Comparing minibinder variants against a family 2 glycosyl transferase

The target is a family 2 glycosyl transferase from Microbacteriaceae, possibly a single domain of it. The site combines a largely hydrophobic helical stretch with nearby arginines, an aromatic loop and some strand residues.

Target sequence: MRLHAYVLAGDPAWIAQSIGSYYGIVDRIVVSYDAGGGSWGGAPLSVDESLARMRAADPDGKMVFAPGDHSDASRPVMTVETEHRQAALDAASEGADWVVQLDTDEIVPSTEVLLAQLRETERRAAGALAFPMRNFHARTPSGAFLEHCGRFWTTQSGYPGPVVVRAGTRLTLARQAADTPVHRVDVSPRNTDPAHPFGTPVHAVIPPSDAIVHMSWVRTEAQMAEKRVVSGYAPERDWDRDLRRWRRRAAHPLGTALVAPFARNPFGRFRITRLPEFAEVEP

Starting minibinder, 89 residues: MTKKEEILAGMQQIDDELEAVLRKHHKDNGIDDNIPNLTDEQMMKDFEVAKKFVKRAAKDPEKRPYLDAYLFAQGLQLDKDNNIIEADQ

The two are predicted to dock like this:
């Protein structure tokens, strides 16, 4: 089983931690970016810091840097993103059996568990591994984290797309591979992702501690401004409202966790989680 | 009913009672429960109401074990004076 990966350069905050968390199990990493310094939607996007962090994370020379044309203000952002990811996946597919597709803020706590589930994917004759992600929203003043959670503060998973796909897989929307049979892993026998129907199949269960750590909003204010530019949803999101909420939640973590019963949105519940391995890590 | 099911049912009762207290507070103060973006002041007032509920429930021996489980599930616990703090490392 030969694993490659692709990553998109543009969001530098967690590159070292993300790449480092799975570096040892891949033989090649395609680092893809827009050569003209543009975001998918055509806004200026410097990749210099991201590329510097990628090079620093590559002691064994596994990275292949792939500049391309991945910025187009005249087309839907999600179309440009999907084409970008497809080009990176195609390049990473050469000489591989499987391709890891993780964003630079997604961190693998156990490569042993990830690989065991990939072997189950192969045994089940599936073409993609759908692996659960825990979503972290803010660092608290004490150094803990606000984590999105389910009712009774259970672990809630996210699935932005399969984490590992067979080489040559066709992507249908961003990282989604809608035409590809999946091996779907969760932290419970019943689906924990509110974005999917309750009856969505769960083919295997892992401990929550082995789910991917997604540092989606765990950034400085300046880095959140950069994420706004990089995000494929930037034009449609009310960023000023979302940043206001983010600041308030980070400043008031006890209140945020305790008064969550008024969250009508299933993504509005939080718990306070300690991750000792990240206690002193700055993005 | 298993022990796990009993704990979850007790936690559900705590959750329901806290929600009722907070919804009454919102109604009495003209706060629309459908507002997803509470101000800092509104959140801090909600937290004061929740703390008062927690202190009362902490003194009720029938509720205390379920309150402890409820708080712990969200990364919280009570100190020796029944103040809400982050759970132990």
């Amino acid at each position: 089983m030969r694993l490659h990966a692709y990553v998109l350069a543009g969001d530098p905050a967690w590159i070292a931690q993300s790449i480092g968390s799975y570096y040892g199990i891949v033989d090649r990493i395609v680092v893809s970016y827009d050569a003209g310094g543009g975001s998918w939607g055509g806004a200026p996007l410097s990749v210099d810091e991201s590329l510097a962090r990628m090079r620093a994370a590559d002691p064994d020379g596994k990275m292949v840097f792939a500049p391309g044309d991945h910025s187009d203000a005249s087309r839907p952002v999600m179309t440009v993103e999907t084409e970008h990811r497809q080009a990176a996946l195609d390049a990473a597919s050469e000489g591989a059996d499987w391709v890891v597709q993780l964003d630079t803020d997604e961190i693998v706590p156990s490569t042993e568990v990830l690989l065991a589930q990939l072997r189950e994917t192969e045994r089940r004759a599936a073409g993609a591994l759908a692996f659960p992600m825990r979503n972290f929203h803010a660092r608290t003043p004490s150094g803990a984290f606000l984590e999105h959670c389910g009712r009774f503060w259970t672990t809630q998973s996210g699935y932005p797309g399969p984490v590992v796909v067979r080489a040559g897989t066709r992507l249908t929307l961003a990282r989604q591979a809608a035409d590809t049979p999946v091996h779907r892993v969760d932290v419970s026998p019943r689906n924990t992702d509110p974005a999917h129907p309750f009856g969505t199949p769960v083919h295997a269960v892992i401990p929550p501690s082995d789910a991917i750590v997604h540092m989606s909003w765990v950034r400085t204010e300046a880095q959140m401004a950069e994420k706004r530019v990089v995000s494929g949803y930037a034009p449609e999101r009310d960023w000023d409202r979302d940043l206001r909420r983010w600041r308030r939640r980070a400043a008031h973590p006890l209140g945020t966790a305790l008064v969550a019963p008024f969250a009508r949105n299933p993504f509005g519940r939080f718990r306070i989680t300690r991750l000792p391995e990240f206690a002193e890590v700055e993005p | 009913m298993t022990k796990k099911e009993e704990i979850l049912a007790g936690m559900q009762q705590i959750d329901d009672e806290l929600e009722a207290v907070l919804r009454k507070h919102h109604k009495d103060n003209g706060i629309d429960d459908n507002i997803p973006n509470l101000t800092d002041e509104q959140m801090m007032k909600d937290f004061e109401v929740a703390k008062k509920f927690v202190k009362r429930a902490a003194k009720d021996p029938e509720k205390r074990p379920y309150l402890d489980a409820y708080l712990f599930a969200q990364g919280l616990q009570l100190d020796k004076d029944n103040n809400i703090i982050e759970a132990d490392q």

All structures and outcomes here come from calculation, and none has been measured at the bench. Each step modifies the best design so far, which I call the parent sequence. Residues numbered up to 89 below are the binder's, and those from 140 upward are the target's.

Step 1 makes two swaps in the binder's first helix, L18→W and L22→M. L18 rests against target L258, and L22 against V259 and F262. The pair is predicted to bind worse. W18 hydrogen bonds to the L258 backbone and both new residues reach F262, but position 22 loses V259. The leucines may simply fit this surface better, and they stay.

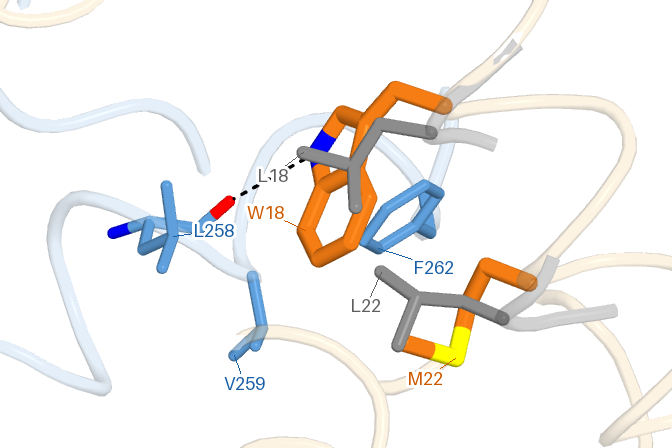
L18→W and L22→M near target L258, V259 and F262, with old side chains gray, new ones orange and target residues blue. Only one of the repeated predictions is pictured each time, with dashes for its possible hydrogen bonds; the description keeps to bonds found in a majority of the models.

Step 2 is M43→F in the second helix, where methionine touches target H252. The calculation favors it, and it enters the parent sequence. F43 meets R248, H252, G255, T256 and V259, probably because a broad ring can lie in the space left by the glycine's missing side chain.

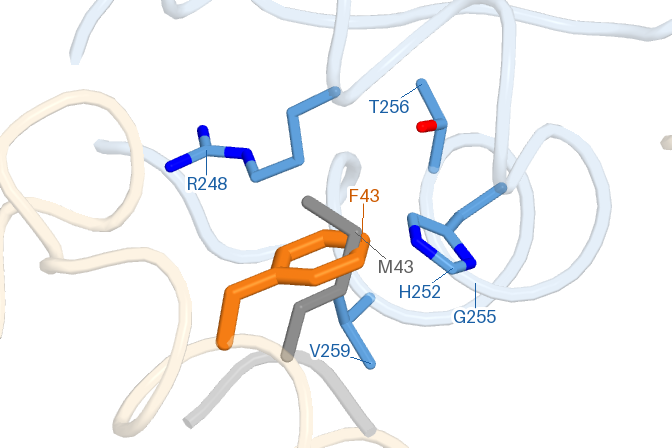
M43→F beside target R248, H252, G255, T256 and V259.

Step 3 tries I85→A and E86→D in the second strand. I85 grazes target L254, while E86 hydrogen bonds to T140 and S142, touches I272 and forms a salt bridge with R274. Predicted binding is far weaker, so both are dropped. D86 keeps only S142, and binder L38 loses its backbone hydrogen bond to R248. Aspartate may be too short, though the alanine could share the blame.

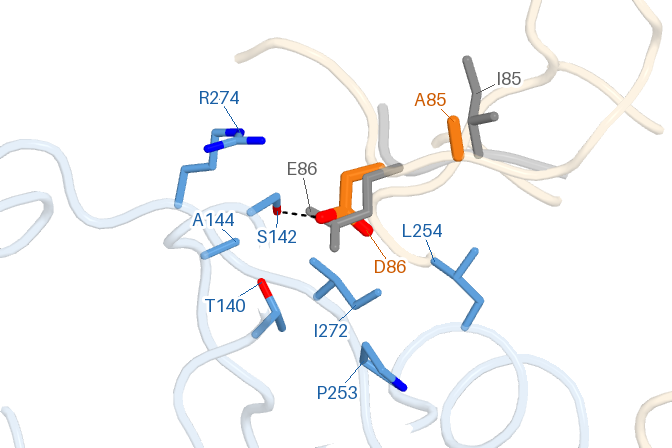
I85→A and E86→D with target T140, S142, L254, I272 and R274.

Step 4 combines D15→Y with F43→M. D15, in the first helix, only skims target F152, W153 and F262, while F43 covers the patch around G255. The calculation sees little difference, and the parent sequence stands. Y15 contacts F152 and F262 and hydrogen bonds to the P261 backbone, but M43 retains just R248 and V259. A gain at 15 may cancel a loss at 43.

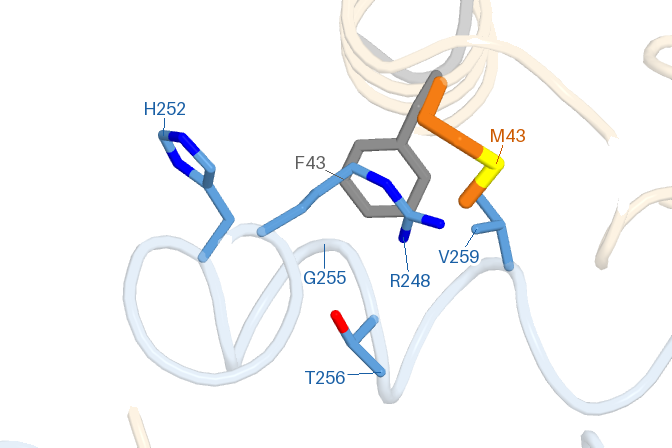
F43→M against target R248, H252, G255, T256 and V259.

Step 5 pairs F43→R with A50→I, replacing that same ring and a second-helix alanine that sits on target L258. This is expected to hurt badly and is not kept. The binder cannot be placed reliably, so there are no new contacts to read. Putting a positive charge near target R248 is one plausible cause.

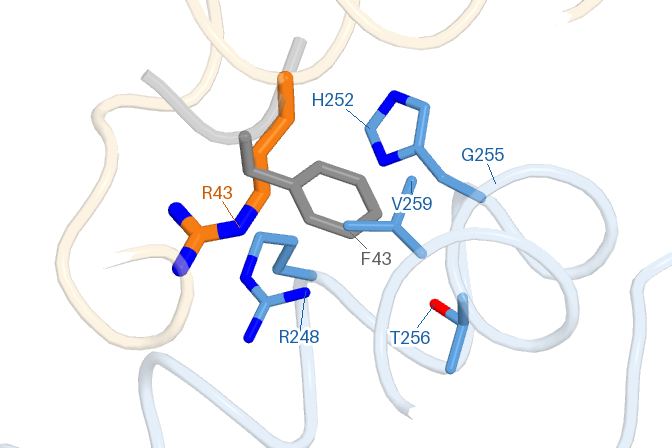
F43→R, shown with target R248, H252, G255, T256 and V259.

Step 6 changes the same two residues, with F43→D and A50→M. The calculation strongly disfavors the pair, so it is set aside. D43 forms a salt bridge with R248 and M50 reaches L258, V259 and F262, while binder N37 loses its hydrogen bond to R245. The new contacts apparently cannot replace the ring's coverage, although position 50 may also be crowded.

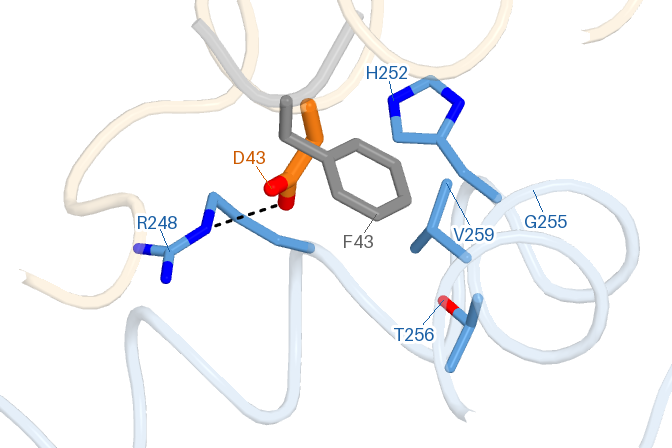
F43→D next to target R248, H252, G255, T256 and V259.

Step 7 is L22→I alone, at a leucine now touching target F262. Predicted binding is about the same, and the parent sequence keeps leucine. I22 contacts V259 and F262, suggesting that either isomer fits.

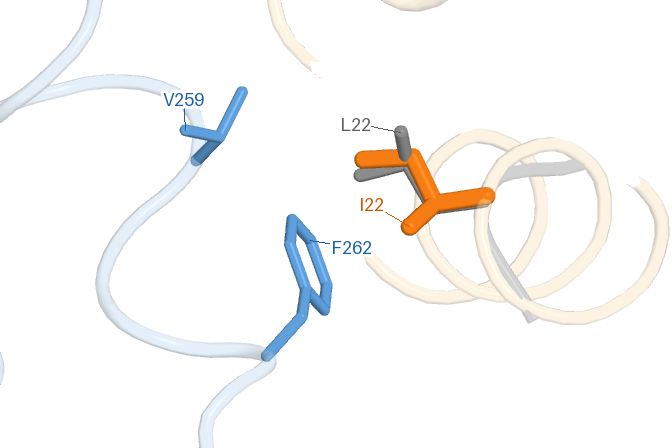
L22→I beside target V259 and F262.

Step 8 repeats L22→I and adds D15→H, where aspartate only brushes the target's aromatic residues. This variant is predicted to bind more tightly, and both swaps carry forward. H15 lies against W153 and F262, and I22 touches F262. Since the isoleucine was neutral alone, histidine is the likelier contributor, perhaps because a ring suits aromatic neighbors better than a carboxylate does.

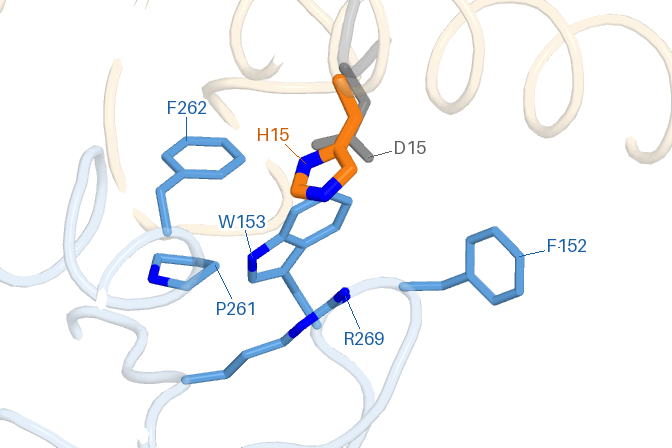
D15→H among target F152, W153, P261 and F262.

Step 9 makes the single swap F43→S, at the ring spanning target R248 to V259. It is predicted to diminish binding, so F43 stays. Serine touches only R248, and binder Q12 loses F152. A small polar side chain presumably leaves the patch uncovered.

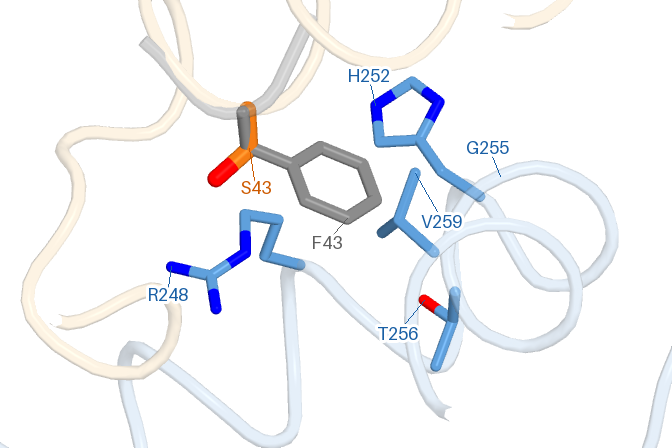
F43→S with target R248, H252, G255, T256 and V259.

Step 10 introduces D46→L and D88→T. D46, in the second helix, sits against target V259, while D88 in the tail has no steady partner. The pair is expected to help, and both join the parent sequence. L46 keeps V259 and T88 grazes R274. Elsewhere, binder I35 gains a backbone hydrogen bond to R248, P36 meets R245 and L76 meets A257, while L18 loses L258 and E86 loses I272 and its R274 salt bridge. Leucine is a more natural neighbor for valine, which may explain the gain, but neither swap is tested alone.

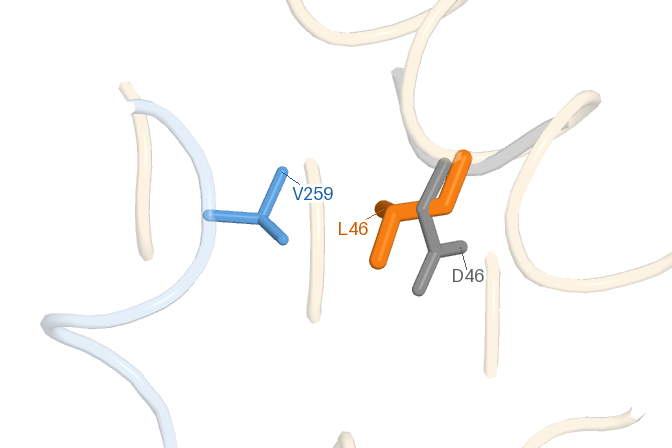
D46→L facing target V259.

Step 11 tries L38→D in a loop and Q74→P in the third helix. The L38 backbone hydrogen bonds to target R248, and Q74 touches W153 and shares a backbone hydrogen bond with I272. The prediction hardly moves, and neither is kept. D38 forms salt bridges with R245 and R248, and P74 keeps both partners and adds A257. Binder I35 and P36 lose their backbone bonds to those arginines, so this may be an even trade.

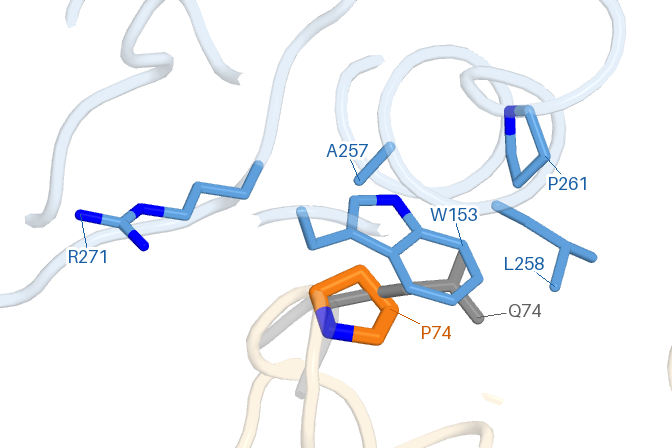
Q74→P near target W153, A257, L258 and P261.

Step 12 applies Q74→K to that same glutamine. Binding is predicted to stay level, leaving the parent sequence unchanged. K74 loses W153 but holds the I272 backbone bond, while binder H15 picks up W153 and D33 pairs with R264. A backbone interaction would explain why such different side chains are tolerated.

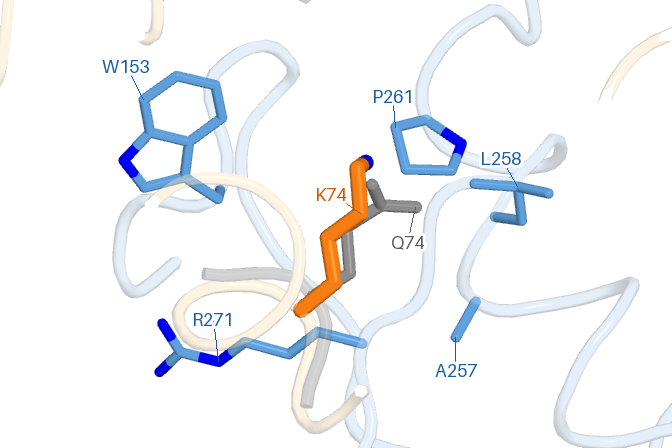
Q74→K near target W153, A257, P261 and R271.

Step 13 combines I84→V in the second strand with Q89→A at the C terminus. I84 lightly touches target L254 and L258, and Q89 brushes R274. The calculation has no real preference, so neither is adopted. Both contacts remain marginal and probably contribute little.

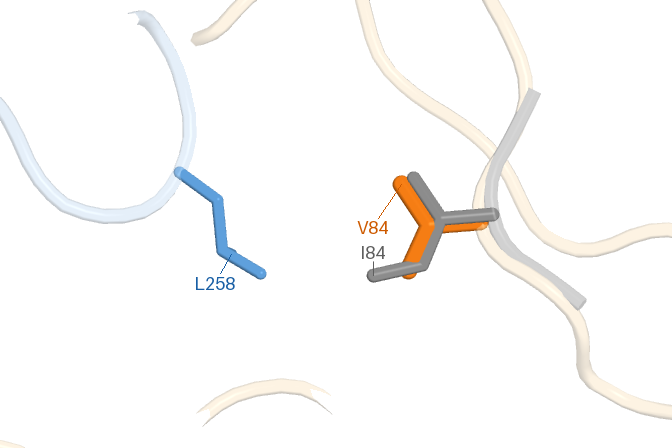
I84→V beside target L258.

Step 14 makes L46→Q and A50→I, at residues lying on target V259 and L258 respectively. The variant is predicted to bind more weakly and is dropped. Q46 scarcely reaches V259, while I50 still meets L258. Binder I35 and N37 lose their hydrogen bonds to the arginines, and L76 loses L254. Polarity at 46, bulk at 50 or both could be responsible.

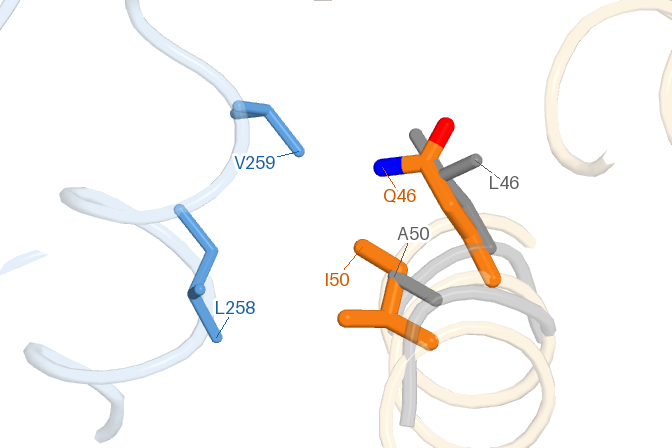
L46→Q and A50→I against target L258 and V259.

Step 15 pairs E86→A with A87→V. E86 hydrogen bonds to target T140 and S142, and the backbone of A87, in the tail, bonds to R274. The calculation disfavors this, and the parent sequence stands. V87 preserves its backbone bond, but A86 only skims L254 and I272, making the lost glutamate hydrogen bonds the likely cost.

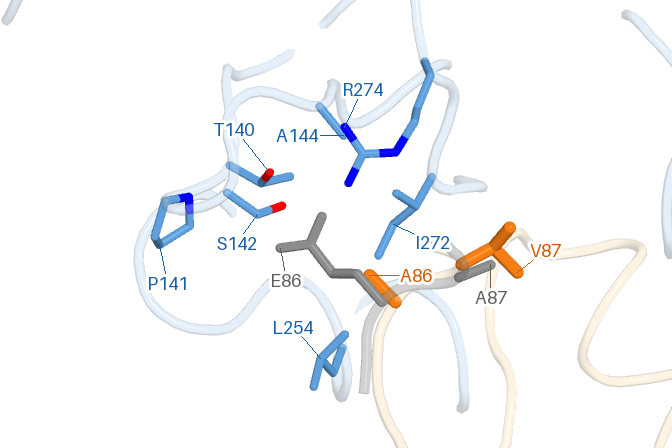
E86→A and A87→V with target T140, S142, L254, I272 and R274.

Step 16 tries A73→E and I85→M. A73, in the third helix, rests on target W153, and I85 grazes L254. No clear change in binding is expected, and neither swap is retained. The new residues make the same contacts, which suggests both positions have some latitude.

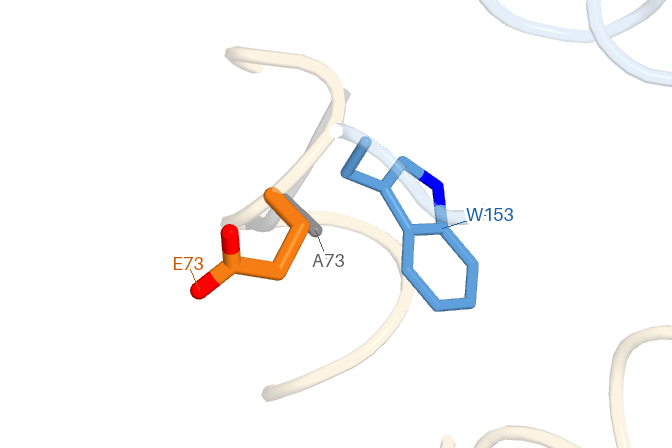
A73→E beside target W153.

The best design overall comes from step 10 and carries D15→H, L22→I, M43→F, D46→L and D88→T. It is predicted to bind far better than the start, with a confidently modelled interface.

Final sequence: MTKKEEILAGMQQIHDELEAVIRKHHKDNGIDDNIPNLTDEQFMKLFEVAKKFVKRAAKDPEKRPYLDAYLFAQGLQLDKDNNIIEATQ

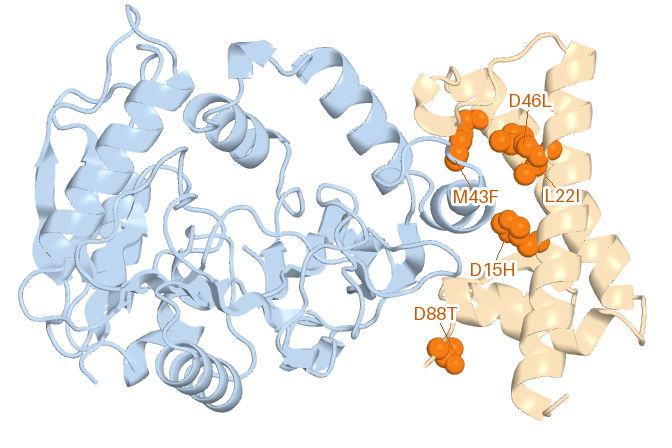
The final complex, with the target pale blue, the binder pale orange and side chains that differ from the start as orange spheres.

The predictions favor a binder that covers the target's helical stretch from H252 to F262 with nonpolar side chains. The firmest case is phenylalanine at binder position 43. Paired swaps also point to leucine at 46 against V259 and a ring such as histidine at 15 near F262. F47, A50 and L76 cover L258, and position 22 takes leucine or isoleucine.

Around that core, the favored design keeps glutamate at 86 for target T140 and S142, with backbone hydrogen bonds to R245, R248, I272 and R274. Positions 73, 74, 84 and 89 appear tolerant. The calculations argue against small polar or charged residues at 43 and, less certainly because the swaps came in pairs, against tryptophan at 18, glutamine at 46, more bulk at 50 or a shorter side chain at 86. Extra salt bridges to the target's arginines are no guarantee of better predicted binding.